The target is the SUKH-4 immunity protein from Actinomycetes.

Target sequence: MHVVDHEPHHWFLLDDDGLLHLDVHCNHGPVGYSVLVALDDTETRDLCEQGRDYLHRLADAIQDSAPLARGSRSPYRERDLTATHRQRVSDAVEAWRAVRPRYEH

Starting nanobody, numbered sequentially along its chain: EVQLVESGGGLVQPGGSLRLSCAASGFNFFIYLMSWVRQAPGKGLEWVATIKGIEQDTDYVDSVKGRFTISRDNAKKSLYLQMNSLRAEDTAVYYCAKWDYSTGRFEYRGQGTLVTVSS

Predicted starting complex, target first:
């Protein structure tokens, strides 16, 4: 799993052996948290066709739905992989920070 | 497995044009930063141009600005370099390169394609 793009304070896009994941910074009052969602086939196609604007919209939809809020009815709550993928995401972000200035060449 | 196959090189006179192609497979092409690099005879690798995957922003080495255009077709998993106003100093083997986000290095896996600019 590795980071392939990001928007500061908003999201990371990660690739895990061809399966794309979006890690979204969410807020619940003053407390921030992250939600990790694997993109399905429709979302992957929409990203390919619509570009970065699609990622902003998807991230906003995830954030606005408040998936981890008490009593949340977010459709992303059941898709949240953070509990099972926390270590892998943390390792990927750390590795990405070590090399990111160089990919700008 | 990542595969990159370059084509479109050849012999051309100064002032001429060529279009290079790179066929990519084995990865999610559309999200990856891609580059053209070149190696002139007896010299090291020189970065030529880069195009981002999703945003498709481009950047060029100063010596080719206004003459070369990098582009991509994500549906065809193809990278292109349109080379206009070619000069003798553009003579090189041209390689397609994929950015490896986990190592922070460009990967080039193809044999390259030779461009010769000569009178």

The structures and binding effects described here are inferred by computation, not observed in experiments.

Problem: What does Y32->T/E55->Y/W99->F, with a replacement in each CDR, do to the starting nanobody?

Solution: The variant is predicted to bind far more weakly. Originally, binder Y32 hydrogen-bonds to target H2 and D15, binder E55 forms a salt bridge with target R52, and binder W99 lies against target R102. The variant cannot be placed reliably, so its contacts are unknown and no single replacement can be blamed.

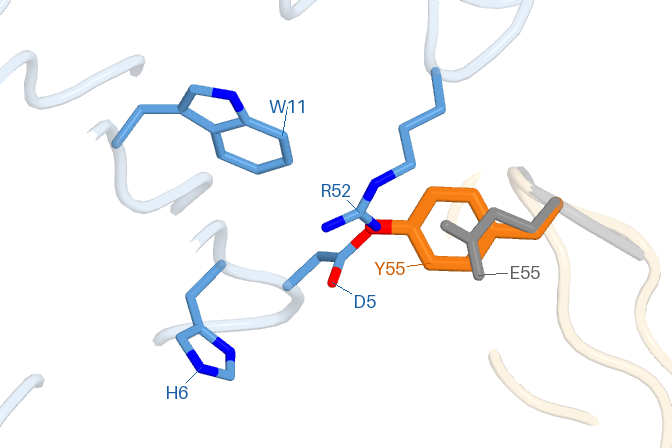
Binder E55->Y, overlaid on the earlier pose near target D5, W11 and R52, with the old side chain gray, the new one orange and target residues blue. The close-ups each come from a single predicted structure, whose polar contacts are dashed; the text follows the consensus of the predictions, so the two can differ.

Problem: How does I54->V/E55->F in CDR2 fare?

Solution: The calculation disfavors it. Binder I54 rests on target L47, G51 and R52. Valine offers less hydrophobic surface, and phenylalanine at 55 cannot form a salt bridge. Either could matter, but the modelled placement is too uncertain to tell.

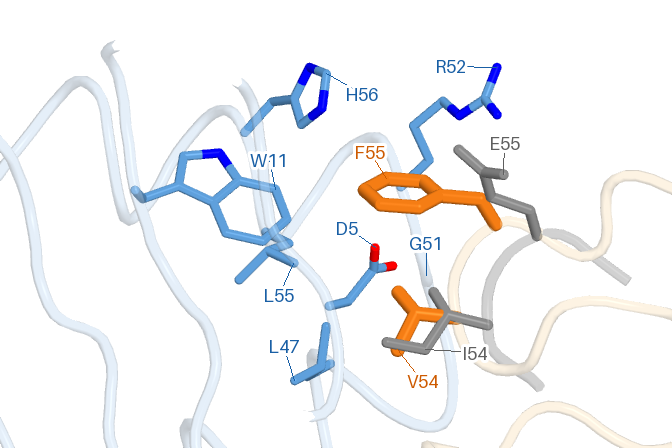
Binder I54->V/E55->F with target L47, G51 and R52.

Problem: What about I54->L alone?

Solution: Binding is predicted to tighten, and this variant becomes the working design. Leucine stays against target L47 and R52 but leaves G51, while binder W99 loses contact with target R102. These losses do not explain the gain, though leucine's different branching may suit this helical surface in the present design.

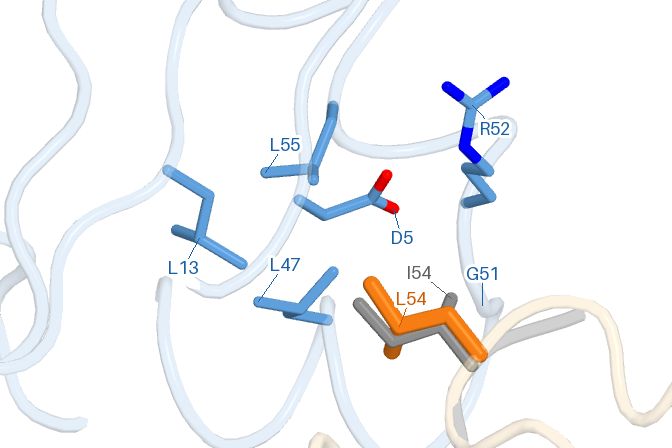
Binder I54->L with target L47, G51 and R52.

Problem: What follows from E55->S/W99->V, in CDR2 and CDR3?

Solution: The calculation favors the pair, and both replacements are carried forward. Serine gives up the salt bridge and only grazes target R52. Valine meets target Y103, where the tryptophan had no stable partner. Binder T103 also gains a backbone hydrogen bond to target R102, while binder F30 leaves target T44. A smaller residue at binder position 99 may let CDR3 settle against the target, but the two effects are not separated.

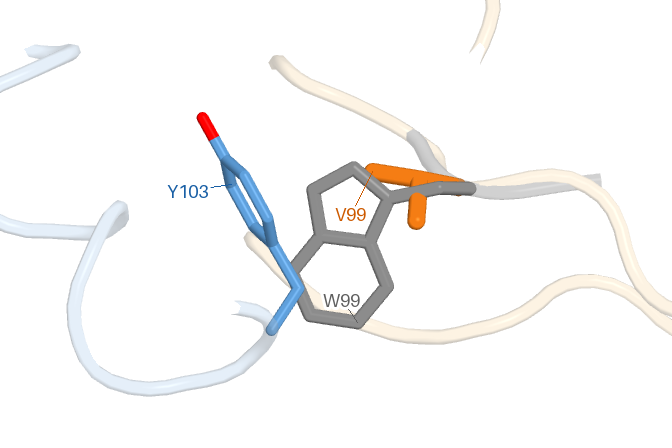
Binder W99->V with target Y103.

Problem: How does the working design respond to I31->F/G104->E, in CDR1 and CDR3?

Solution: It is predicted to bind much more weakly. Binder I31 nestles among target V4, D15 and L20, while binder G104 skims target V99, R102 and Y103. Added bulk could crowd either site, but no dependable model of the complex emerges to confirm this.

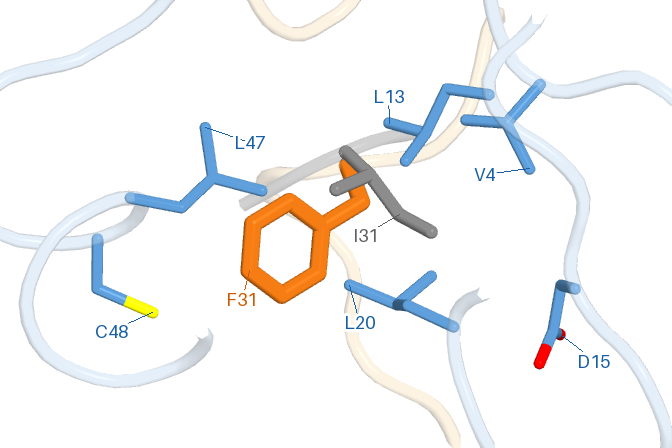
Binder I31->F with target V4, D15 and L20.

Problem: What is the effect of Y101->F, which removes a hydroxyl from CDR3?

Solution: The variant is disfavored by the calculation. The ring still contacts target V4 and Y103 but exchanges target H2 for V3, and binder Y32 gains contact with target V4. The hydroxyl may help orient the ring beside the polar histidine.

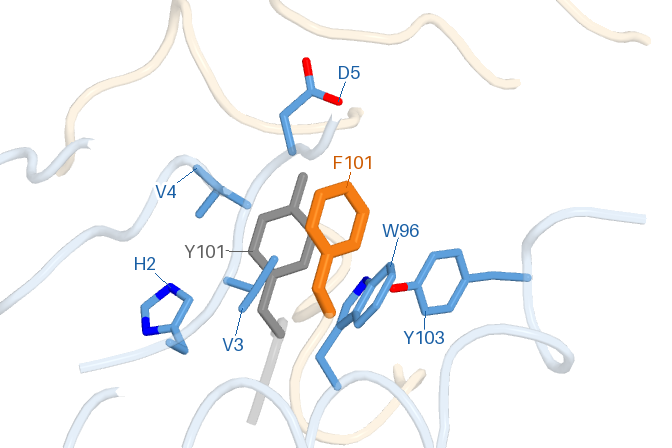
Binder Y101->F with target H2, V3, V4 and Y103.

Problem: What happens with L54->I/S55->E/G104->N, which restores the starting CDR2 and alters CDR3?

Solution: Predicted binding is far weaker. The original CDR2 contacts return, including the salt bridge to target R52, and the asparagine hydrogen-bonds to the backbone of target V99 and R100. However, binder T103 loses its backbone bond to target R102. The new polar contacts may come at the cost of a better arrangement of CDR3.

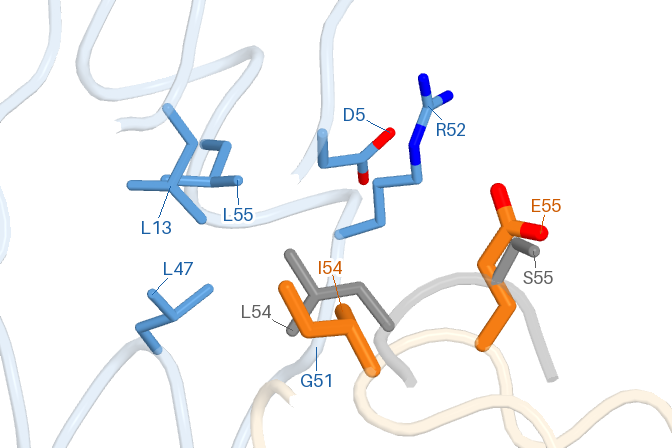
Binder L54->I/S55->E with target L47, G51 and R52.

Problem: How does S55->T/Y101->F/G104->Y, spanning CDR2 and CDR3, compare?

Solution: The calculation strongly disfavors it. Threonine, like serine, hardly reaches target R52. The new tyrosine lies against target Y103, but binder residues 33, 99 and 101 all lose that ring, and the backbone bond from binder T103 disappears. The added bulk appears to displace the neighbors that held target Y103.

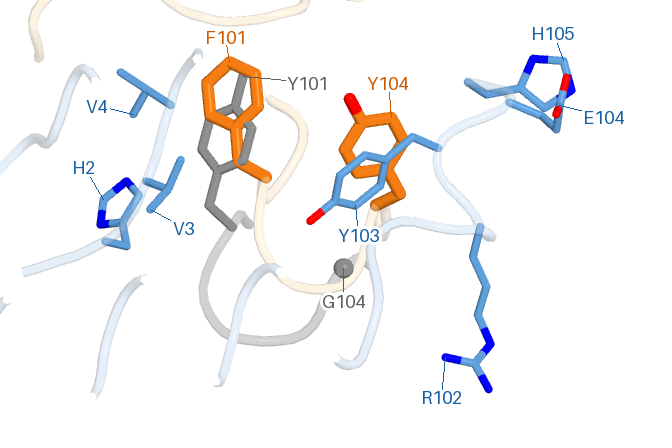
Binder Y101->F/G104->Y with target V4, R102 and Y103.

Problem: What comes of F30->M/L54->F/S102->T, across all three CDRs?

Solution: This variant is expected to bind much more weakly. Methionine keeps target C48 but loses L47, and nearby binder N28 loses its hydrogen bond to the backbone of target G18. Phenylalanine at 54 adds target L13, while binder position 102 remains peripheral. A loosened CDR1 may outweigh the extra CDR2 contact, since flexible methionine lacks a ring's broad face.

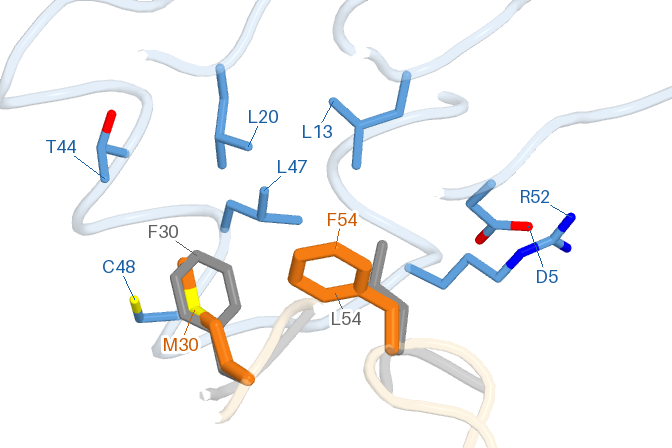
Binder F30->M/L54->F with target L13, L47, C48 and R52.

Problem: What does G104->Y in CDR3 do by itself?

Solution: It is predicted to weaken binding. Where glycine made only glancing contact, tyrosine presses against target W96, V99 and Y103 and hydrogen-bonds to the backbone of target V3. Yet the bond between binder T103 and target R102 is lost again. Glycine's small size and backbone freedom may permit the loop shape that this bond needs.

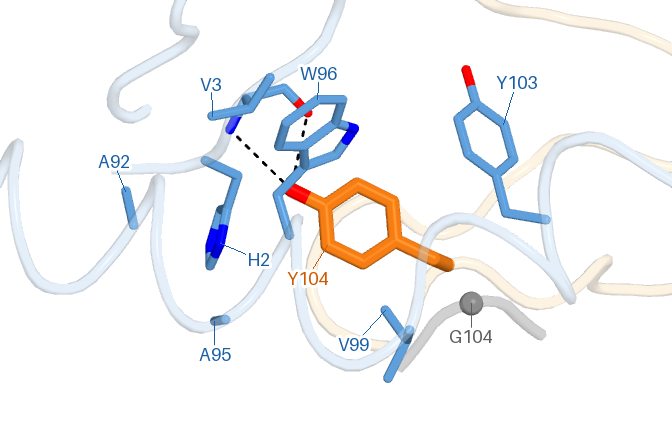
Binder G104->Y with target V3, W96, V99 and Y103.

Problem: How does Y32->H/Y101->R, replacing tyrosines in CDR1 and CDR3, turn out?

Solution: It is heavily disfavored by the calculation. In the working design, binder Y32 hydrogen-bonds to target H2 and D15, and binder Y101 lies across target H2, V4 and Y103. A charged, flexible arginine may suit that partly hydrophobic patch poorly, although the variant has no trustworthy placement from which to judge.

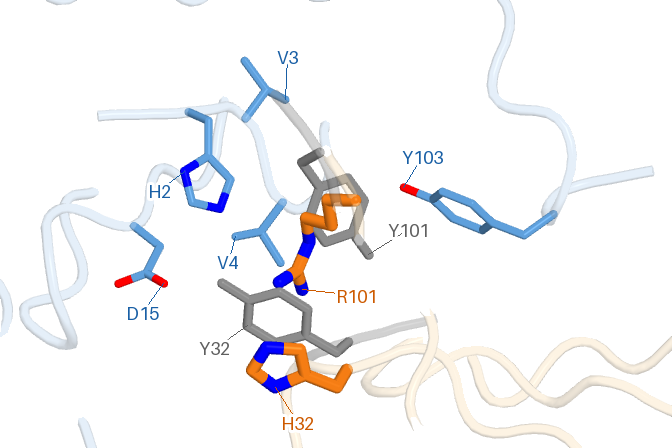
Binder Y32->H/Y101->R with target H2, V4, D15 and Y103.

Problem: What is the result of Y32->N/S55->Y/T103->D, again one replacement per CDR?

Solution: Much weaker binding is predicted. The variant removes a ring beside target H2 and D15, adds one near target R52, and puts a charge on the residue that bonds to target R102. Its position on the target is unresolved, so the cause remains open.

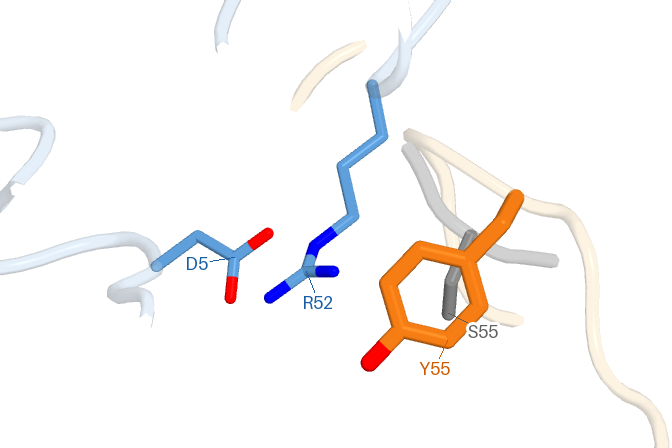
Binder S55->Y with target D5 and R52.

Problem: How does L33->N in CDR1 affect the working design?

Solution: The calculation disfavors it. Leucine leans on target Y103, whereas asparagine finds no lasting partner. New contacts from binder Y32 to target V4 and from binder L54 to target D5 do not compensate. The target's aromatic ring probably prefers a hydrophobic neighbor to an amide of similar size.

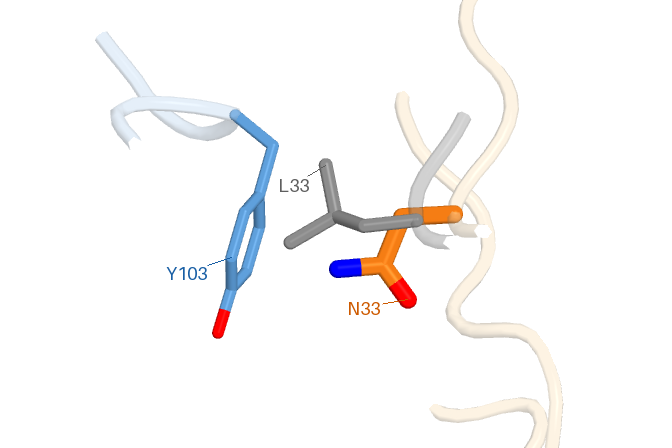
Binder L33->N with target Y103.

Problem: And Y32->N on its own?

Solution: This variant is predicted to bind more weakly. The hydrogen bonds to target H2 and D15 vanish, and the shorter asparagine makes no stable contact in their place. The cost could reflect the lost bonds, the lost aromatic bulk, or both.

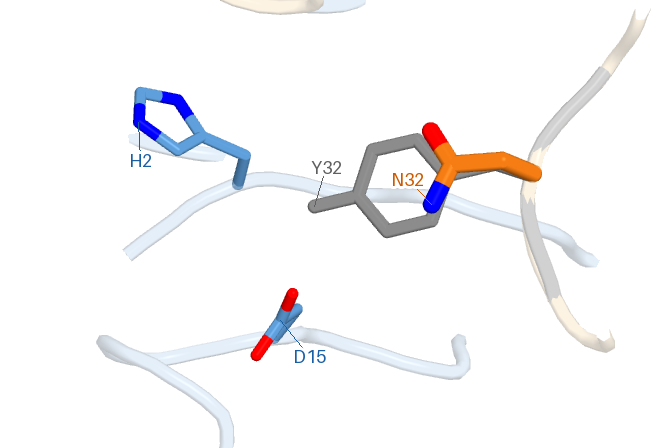
Binder Y32->N with target H2 and D15.

Problem: How does T103->L/G104->R, at adjacent CDR3 positions, compare?

Solution: The calculation strongly disfavors the pair. Leucine loses the backbone hydrogen bond that threonine makes to target R102 and finds no lasting contact instead. Arginine rests against target V99, where glycine only skims target V99, R102 and Y103. That backbone bond also disappears with asparagine or tyrosine at binder position 104, so a side chain there may again be reshaping the loop, though the effects of the two replacements cannot be told apart.

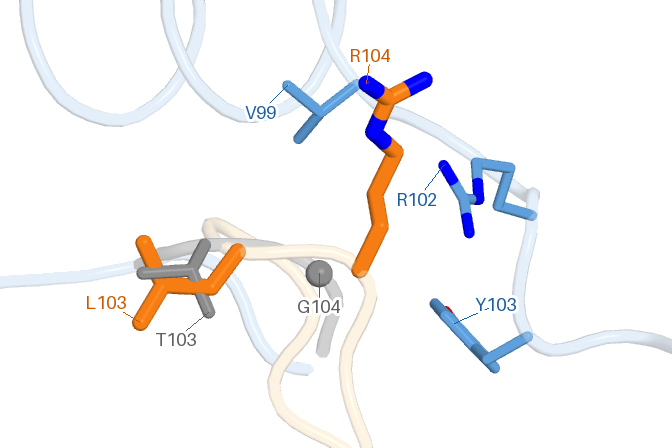
Binder T103->L/G104->R with target V99, R102 and Y103.

Problem: What does N28->L/Y32->F/S102->A, in CDR1 and CDR3, bring?

Solution: It is predicted to bind more tightly and becomes the working design. Leucine trades a hydrogen bond to the backbone of target G18 for packing against G18 and L20. Phenylalanine gives up the tyrosine's hydrogen bonds and only brushes target D15, while alanine, like serine, scarcely meets target H2 and V99. Binder F30 regains target T44, and binder L54 reaches target D5. Broader hydrophobic contact may explain the gain, though no replacement is isolated. The hydrogen bonds at binder position 32 appear dispensable in this combination, which keeps the ring.

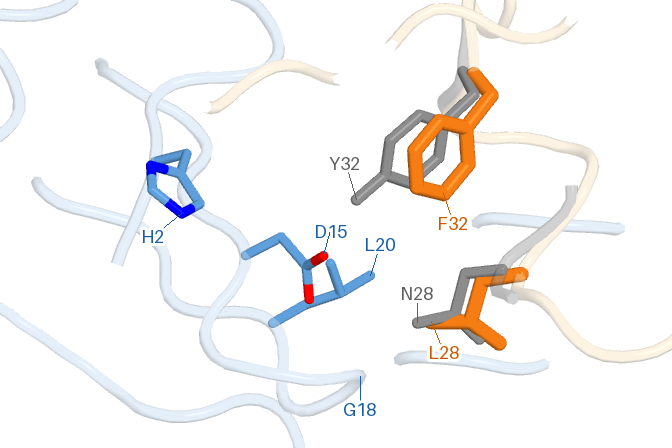
Binder N28->L/Y32->F with target H2, D15, G18 and L20.

Problem: How does D59->Q in CDR2 fare?

Solution: Predicted binding is essentially unchanged, so the working design keeps D59. Aspartate hardly reaches target H105, whereas the longer glutamine rests against it and hydrogen-bonds to its backbone. That histidine ends the modelled chain and may be too mobile for the contact to count for much.

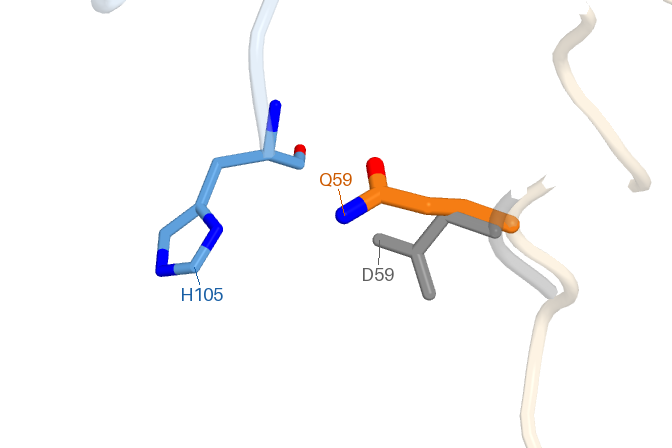
Binder D59->Q with target H105.

Problem: What happens when L54->I returns isoleucine to CDR2 in this setting?

Solution: The calculation rates the two about equally, and leucine stays. Isoleucine keeps target L47 and R52 and exchanges target D5 for G51. Leucine's earlier advantage therefore seems to depend on the rest of the binder.

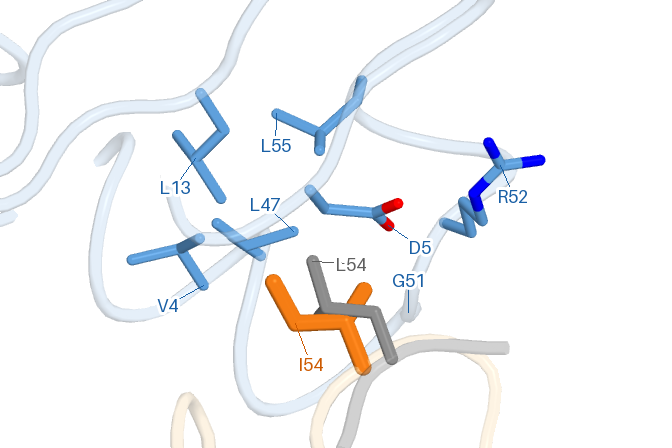
Binder L54->I with target D5, L47, G51 and R52.

The best design overall carries N28->L/Y32->F/I54->L/E55->S/W99->V/S102->A. It is predicted to bind far more tightly than the starting nanobody, with moderate confidence in the modelled interface.

Final sequence: EVQLVESGGGLVQPGGSLRLSCAASGFLFFIFLMSWVRQAPGKGLEWVATIKGLSQDTDYVDSVKGRFTISRDNAKKSLYLQMNSLRAEDTAVYYCAKVDYATGRFEYRGQGTLVTVSS

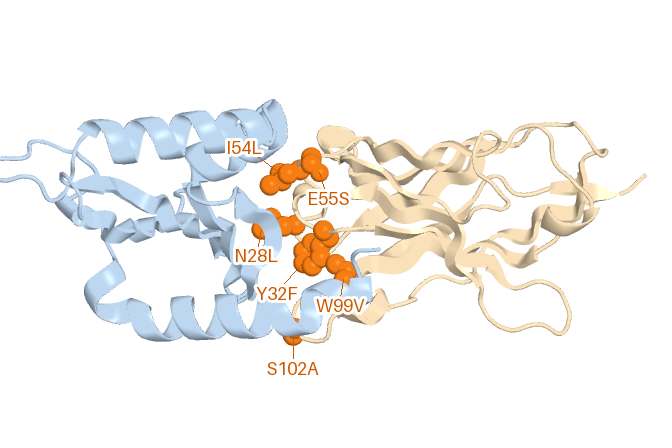
The whole final complex, with the target pale blue, the binder pale orange and side chains that differ from the start as orange spheres.

For this target, the predictions favor hydrophobic side chains at binder positions 28, 30 and 31, covering target V4, L20, T44, L47 and C48, with leucine or isoleucine at binder position 54 against target L47 and R52. Target Y103 is a second anchor, held by binder L33, V99, Y101 and F106, and tyrosine is preferred to phenylalanine at 101. Polar support comes from the backbone bond between binder T103 and target R102, and from a salt bridge between binder K52 and target E104 that no variant tests.

The favored designs also keep an aromatic ring at binder position 32 and glycine at 104, and accept small residues at 55 and 102. The predictions argue against asparagine at binder positions 32 and 33, any side chain at 104 and, on the evidence of combined replacements only, aromatic residues at 31 and 55. Extra contacts are not expected to help when they disturb the fit of CDR3 against target R102 and Y103.